Biochemist: A methionine on one of the target's helices lies against several parts of the nanobody at once. The target is a bacterial DUF4440 domain-containing protein, with this sequence: MTQVRQAIEEENAKFGEAVRQADGAAIAGLYTEDATLLPPDSDLIKGRGGIEAFWKGGLQMGIKEAVLTTVDLSGGGDLAYEIGKFALKIQPEGQEPIEQKGKYVVVWKKAPDAGWKLHVDIWNSGPAATQGR

The starting nanobody, numbered sequentially rather than by an antibody scheme, is: QVQLVESGGGLVQVGGSLRLSCVVSGSSIEFFPLGWYRQAPGKRREMVADIGSGGRTYYAGSVKGRFTISRDNAKKTSYLQMNNVKPEDTGVYYCRLNAFIDYWGQGTQVTVSS

The predicted pose of the binder on its target:
């Protein structure tokens, strides 16, 4: 489990780096090809193509930084689930930056020779963030 | 940059109809919920209607059966059809886009007169 946690934390760091680079394709590449994304208050999104379009939209909305912190991790074999916290830095063009915090569950799937990838990703907000007026 | 612009507000007689539009610029809307809120004089802003990215709708009890929210993702537009309006529907109507944070329009005034 320690090696699995380290590997997943490394994938979370790659997610943060892809966000900093505004690279939606790189973000989507961290998911399995048939992954499912479950954004709050939205229908689920299936498949890497739709996930890429979603994150490109988020980057266009002003997401600049994502910090992902693992809280709990469990599982066995080629499946693991992670409970984590996120902090997003969001700065829409011409507006003050804001930070949004929340929490997530990710089901990770290990592919042979490909390492751990996000397979199911669900999140929601924590306490309300300060928003501009 | 993302901007929301409402239109279609104005004066309408009790029992009449009005259609509000909200055009979003600066991003696609296909993956994000849209909504309409309103604020009457002396009251807090309240939800009127929401529509999810898959088209599922939700309405405040006070407008259910009278108002209809819809979306056109290709035109980046949300609509609120207001039928059988009542004096209680008077207020400023705000378009909402929920995309990691809430984006709001500047509002359009609806005034219901007898």

How do they fit together?

Structural biologist: Every structure and outcome here is computed, and none comes from an experiment. That methionine is the target's Met61, touched by the binder's Val2, Ser27, Phe32, Ala99 and Tyr103. CDR1 and CDR3 cover the helical surface around it, while CDR2 meets the target loop carrying Asp43. Each mutant is compared with the template, meaning the best design so far.

Biochemist: What happens with F31W in CDR1 plus G54K in CDR2?

Structural biologist: The mutant ranks worse. In the template, binder Phe31 rests against target Ile45, Ala53 and Phe54, with a backbone hydrogen bond to Ser42, and the backbone of binder Gly54 bonds to target Asp43. The mutant cannot be placed reliably, so its contacts are unknown. Tryptophan may be too bulky, or lysine may strain a backbone suited to glycine.

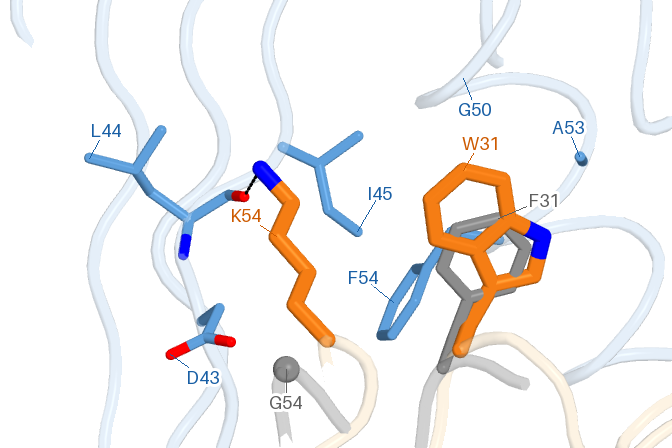
F31W and G54K near target Asp43, Ile45, Ala53 and Phe54, with old side chains gray, new ones orange and target residues blue. These views use one predicted model apiece and draw its polar contacts as dashes; the text goes by what most predictions agree on, which may be fewer bonds.

Biochemist: And S27L, in CDR1?

Structural biologist: Predicted binding is reduced. Leucine touches target Met61, as serine did, and binder Phe100 gains contact there. However, binder Val2 and Phe32 lose Met61, and Tyr103 loses target Pro92. In this setting, leucine seems to displace neighbours more than it adds surface.

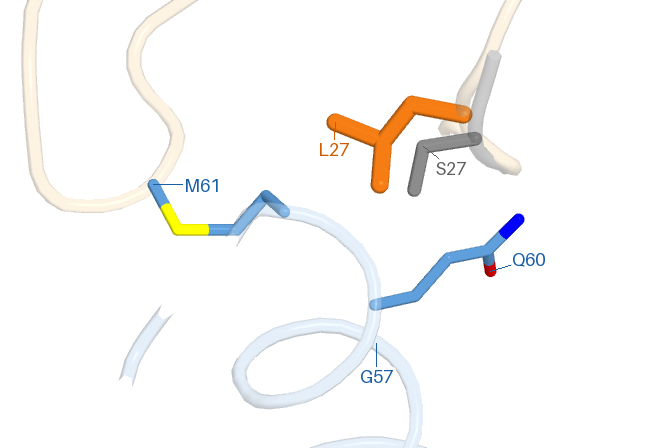
S27L beside target Gly57, Gln60 and Met61.

Biochemist: How about F32Q in CDR1 with R56S in CDR2?

Structural biologist: That ranks far worse, and no dependable binding arrangement emerges. Binder Phe32 lay against target Phe54 and Met61, whereas Arg56 had no consistent partner. Putting a polar amide on that greasy surface is the likelier cause, though the swaps are not separated.

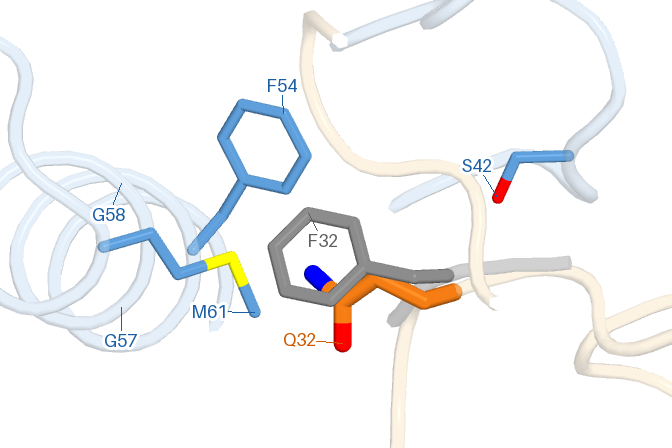
F32Q with target Phe54, Gly57, Gly58 and Met61.

Biochemist: What about F32Y and P33K, both in CDR1?

Structural biologist: Predicted binding is improved, and this becomes the template. Binder Pro33 merely rested against target Asp41, but lysine forms a salt bridge with it. Tyr32 keeps target Met61 while letting go of Phe54, and binder Ser53 gains a hydrogen bond to target Ser42. Binder Val2 slips off Met61, and Tyr103 loosens from Met61 and Pro92. The charge pairing is an attractive explanation, but neither swap can take sole credit.

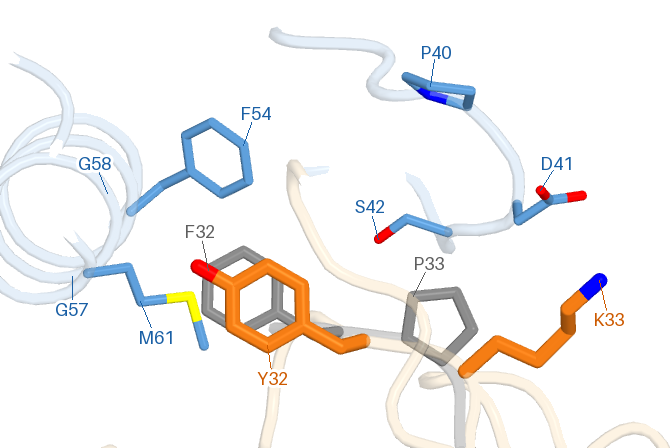
F32Y and P33K near target Asp41, Ser42, Phe54 and Met61.

Biochemist: With Tyr32 and Lys33 carried forward, what does N98L do in CDR3?

Structural biologist: Predicted binding is essentially unchanged, so the template stays. Binder Asn98 only grazes target Asp41, and leucine finds no lasting partner. There is apparently little to lose here, and no nonpolar surface for leucine to exploit.

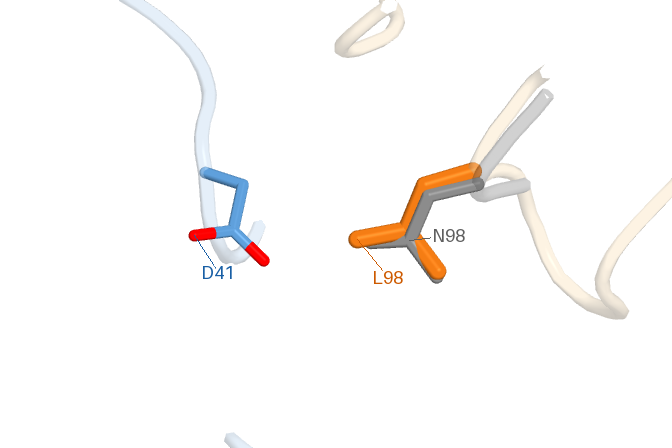
N98L near target Asp41.

Biochemist: And next door, A99L?

Structural biologist: It ranks worse. Binder Ala99 sits against target Met61, while leucine meets Phe54 instead. Binder Ser27 also loses Met61, although Tyr32 gains contact and a hydrogen bond with target Gly57, and Phe100 reaches target Trp123. The larger side chain probably shifts the loops, and the new contacts do not compensate.

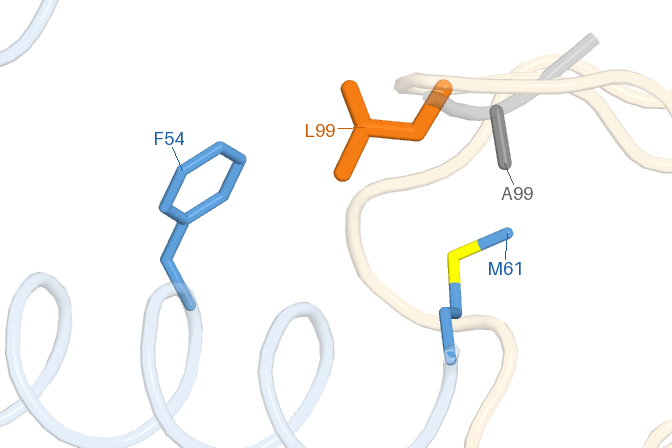
A99L with target Phe54 and Met61.

Biochemist: Suppose Y32E is paired with Y103F in CDR3?

Structural biologist: The pair reduces predicted binding. Binder Phe103 settles against target Met61 and Pro92, which tyrosine only brushed, while Val2 regains Met61 and Phe100 reaches target Trp123. Glu32 still touches Met61, but a carboxylate is a poor partner for methionine. That mismatch may outweigh the gains, though Y103F is not assessed alone.

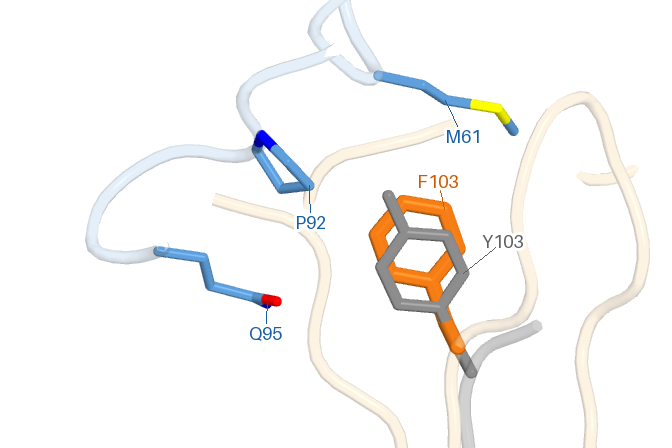
Y103F near target Met61, Pro92 and Gln95.

Biochemist: What does Y32V do by itself?

Structural biologist: This mutant also ranks worse. Valine keeps the contact with target Met61 and binder Val2 regains it, but binder Ser53 loses its hydrogen bond to the backbone of target Asp43. Being nonpolar seems insufficient at position 32. A broad aromatic ring may hold the loops in better register.

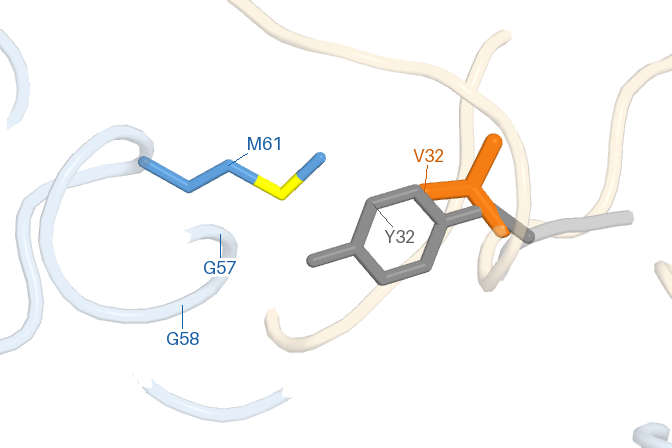
Y32V with target Gly57, Gly58 and Met61.

Biochemist: And the same residue one position earlier, F31V?

Structural biologist: Predicted binding is reduced. Valine touches the same target residues as phenylalanine: Ile45, Ala53 and Phe54. Binder Tyr32 gains contact with target Phe54 and Gly57, including a hydrogen bond to the Phe54 backbone. But binder Ser53 loses its bonds to target Ser42 and Asp43, and Ser27 leaves Met61. The smaller side chain may let the binder tilt, pulling CDR2 away.

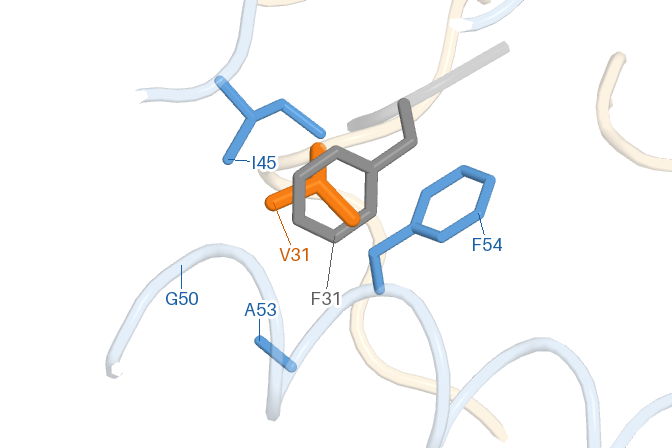
F31V with target Ile45, Gly50, Ala53 and Phe54.

Biochemist: How does F100M fare in CDR3?

Structural biologist: It ranks far worse. Binder Phe100 occupies a hydrophobic pocket of target Phe54, Trp55, Gly58, Ile63 and Leu88, and its backbone bonds to the target's Gln100. Methionine keeps all of this except Leu88. Binder Ile101 loses target Ile98, while Tyr103 gains Met61. Such modest changes suggest that a flexible chain can touch the walls without filling the pocket as a rigid ring does.

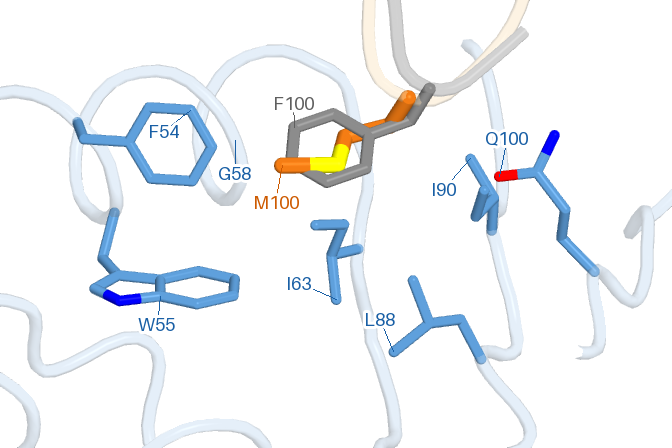
F100M among target Phe54, Trp55, Gly58, Ile63 and Leu88.

Biochemist: And F100Q?

Structural biologist: Predicted binding is greatly reduced. The backbone bond to target Gln100 survives, but of the pocket lining, glutamine keeps only Ile63. Binder Val2 regains target Met61, to little avail. An amide is poorly suited to these nonpolar walls, and both swaps at this position point to a need for the aromatic ring.

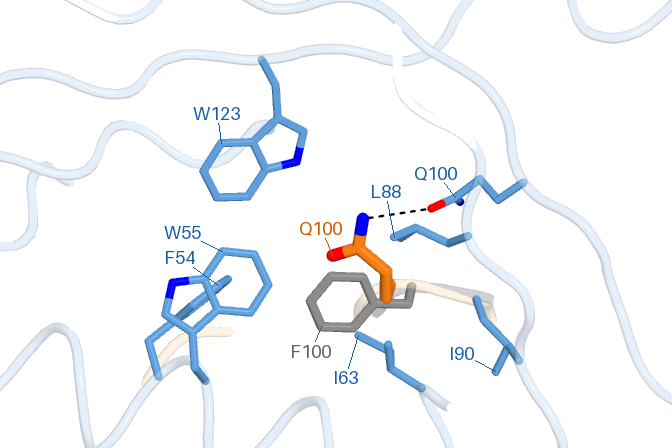
F100Q among target Phe54, Trp55, Ile63, Leu88 and Trp123.

Biochemist: What comes of L97W, near the start of CDR3?

Structural biologist: The mutant ranks far worse. Binder Leu97 just skims target Met61, and tryptophan makes fuller contact. Binder Tyr32 gains target Phe54, while Ser27 loses Met61. These contacts do not explain so large a drop, although the bulky ring might disturb the nanobody's own loop packing.

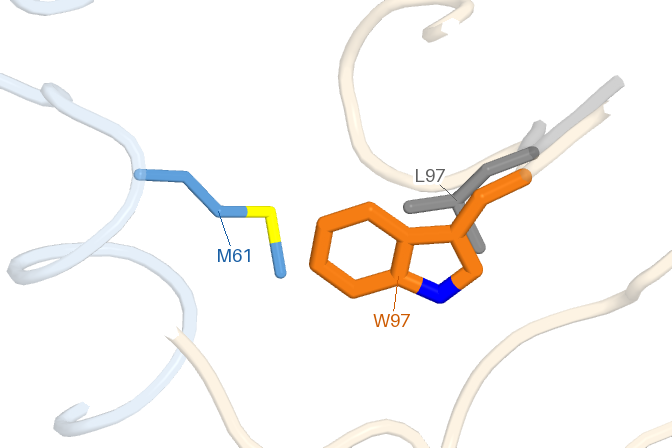
L97W beside target Met61.

Biochemist: What about S53Y in CDR2 together with L97I?

Structural biologist: Predicted binding is sharply reduced. Binder Ser53 hydrogen-bonds to target Ser42 and the Asp43 backbone, whereas tyrosine only leans against them. Ile97 skims target Met61, as leucine did. Binder Val2 and Tyr103 gain contact with Met61, and Tyr103 with Pro92 too. Losing the small hydroxyl's bonds to that polar loop is a plausible cause, but isoleucine could contribute.

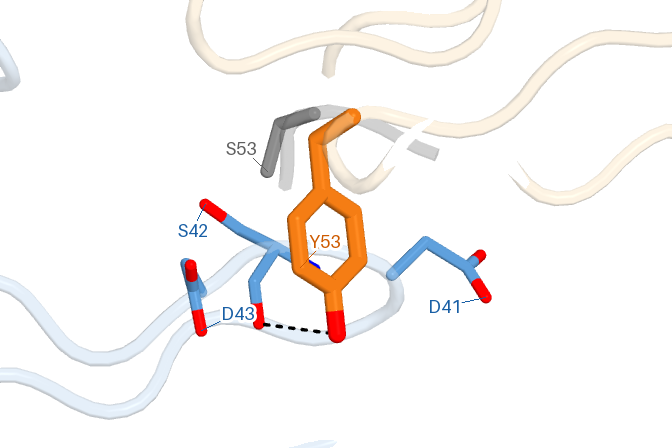
S53Y with target Asp41, Ser42 and Asp43.

Biochemist: And Y103M?

Structural biologist: It ranks about the same, and the template is kept. Binder Tyr103 lightly touches target Met61 and Pro92, and methionine brushes only Met61. Binder Gln1 loses a backbone hydrogen bond to target Glu93, and Ser27 loses Met61, at no apparent cost. The ring at this edge position seems dispensable.

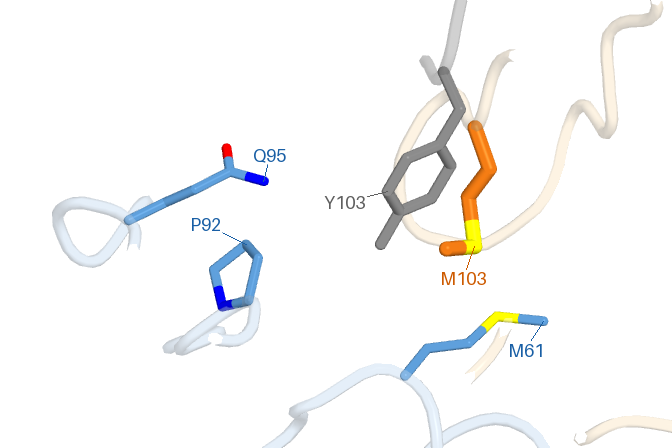
Y103M near target Met61, Pro92 and Gln95.

Biochemist: What does S27L do on the template with Tyr32 and Lys33?

Structural biologist: Here it ranks better and becomes the new template. Serine touched only target Met61, but leucine spans Met61 and Gly57, where the lack of a side chain leaves the helix open to close packing. Binder Phe100 and Tyr103 gain contact with Met61, while Ile101 loses target Ile98. The same swap ranked worse on the starting design, where it did not engage Gly57. Presumably Tyr32 and Lys33 reposition CDR1 so that leucine fits.

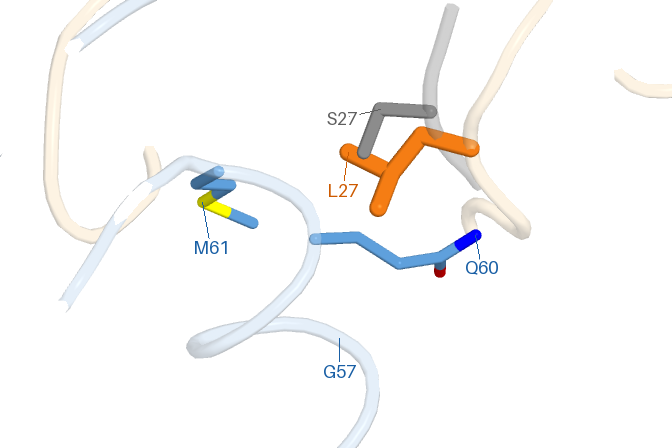
S27L against target Gly57, Gln60 and Met61.

Biochemist: With Leu27 carried forward, how do L27V and F31H fare together?

Structural biologist: They rank far worse. Binder Val27 still touches target Gly57 and Met61. His31 keeps target Ile45 and Phe54, but loses Ala53 and the backbone bond to Ser42. Binder Tyr32 gains hydrogen bonds to the backbone of target Phe54 and Gly58, and Leu97 gains Met61 as Phe100 loses it. A smaller, more polar ring probably suits that hydrophobic patch poorly, though the shorter valine may share the blame.

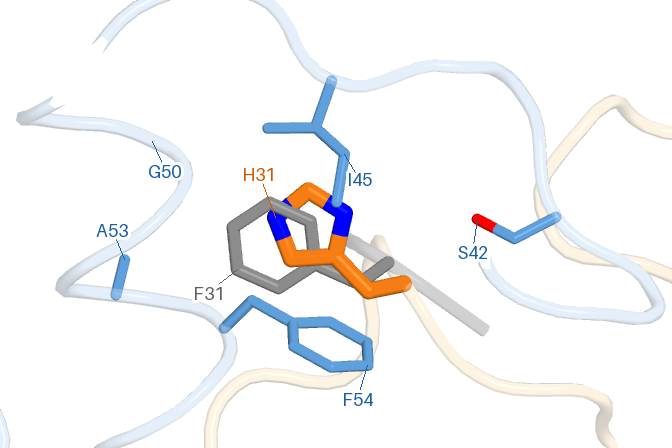
F31H with target Ser42, Ile45, Ala53 and Phe54.

Biochemist: Which design comes out on top overall?

Structural biologist: The one carrying S27L, F32Y and P33K. It ranks far better than the start, and its interface is predicted with confidence. Its sequence is: QVQLVESGGGLVQVGGSLRLSCVVSGLSIEFYKLGWYRQAPGKRREMVADIGSGGRTYYAGSVKGRFTISRDNAKKTSYLQMNNVKPEDTGVYYCRLNAFIDYWGQGTQVTVSS

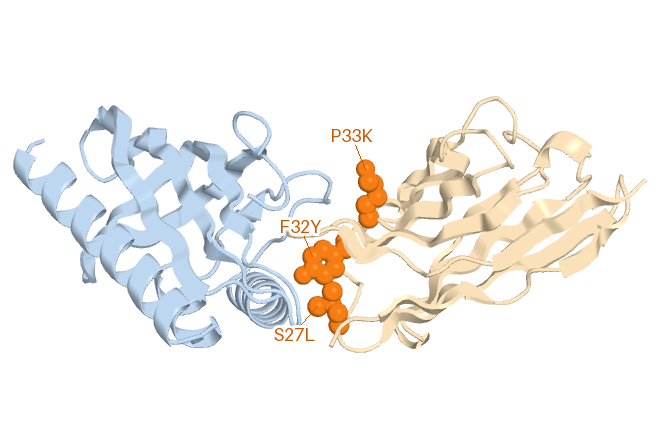
The whole final complex, with the target pale blue, the binder pale orange and side chains that differ from the start as orange spheres.

Biochemist: So what does this target want from a binder?

Structural biologist: The predictions favor a well-fitted hydrophobic centre with polar contacts alongside. Binder position 100 wants phenylalanine in the pocket around target Phe54, Trp55, Ile63 and Leu88, and position 31 wants phenylalanine against Ile45, Ala53 and Phe54. Around target Met61, they favor an aromatic residue at binder position 32, a small alanine at 99, and leucine at 27 provided Tyr32 and Lys33 are present. At the polar loop, they favor binder Lys33 pairing with target Asp41, and Ser53 bonding to Ser42 and Asp43. Binder positions 98 and 103 look more tolerant.

The predictions argue against shrinking the aromatic residues at 31, 32 and 100 or replacing them with strongly polar ones, and against adding bulk at 97, 99 and probably 53. Extra contact with Met61 is no guarantee of better predicted binding, and a swap's value can depend on its neighbours.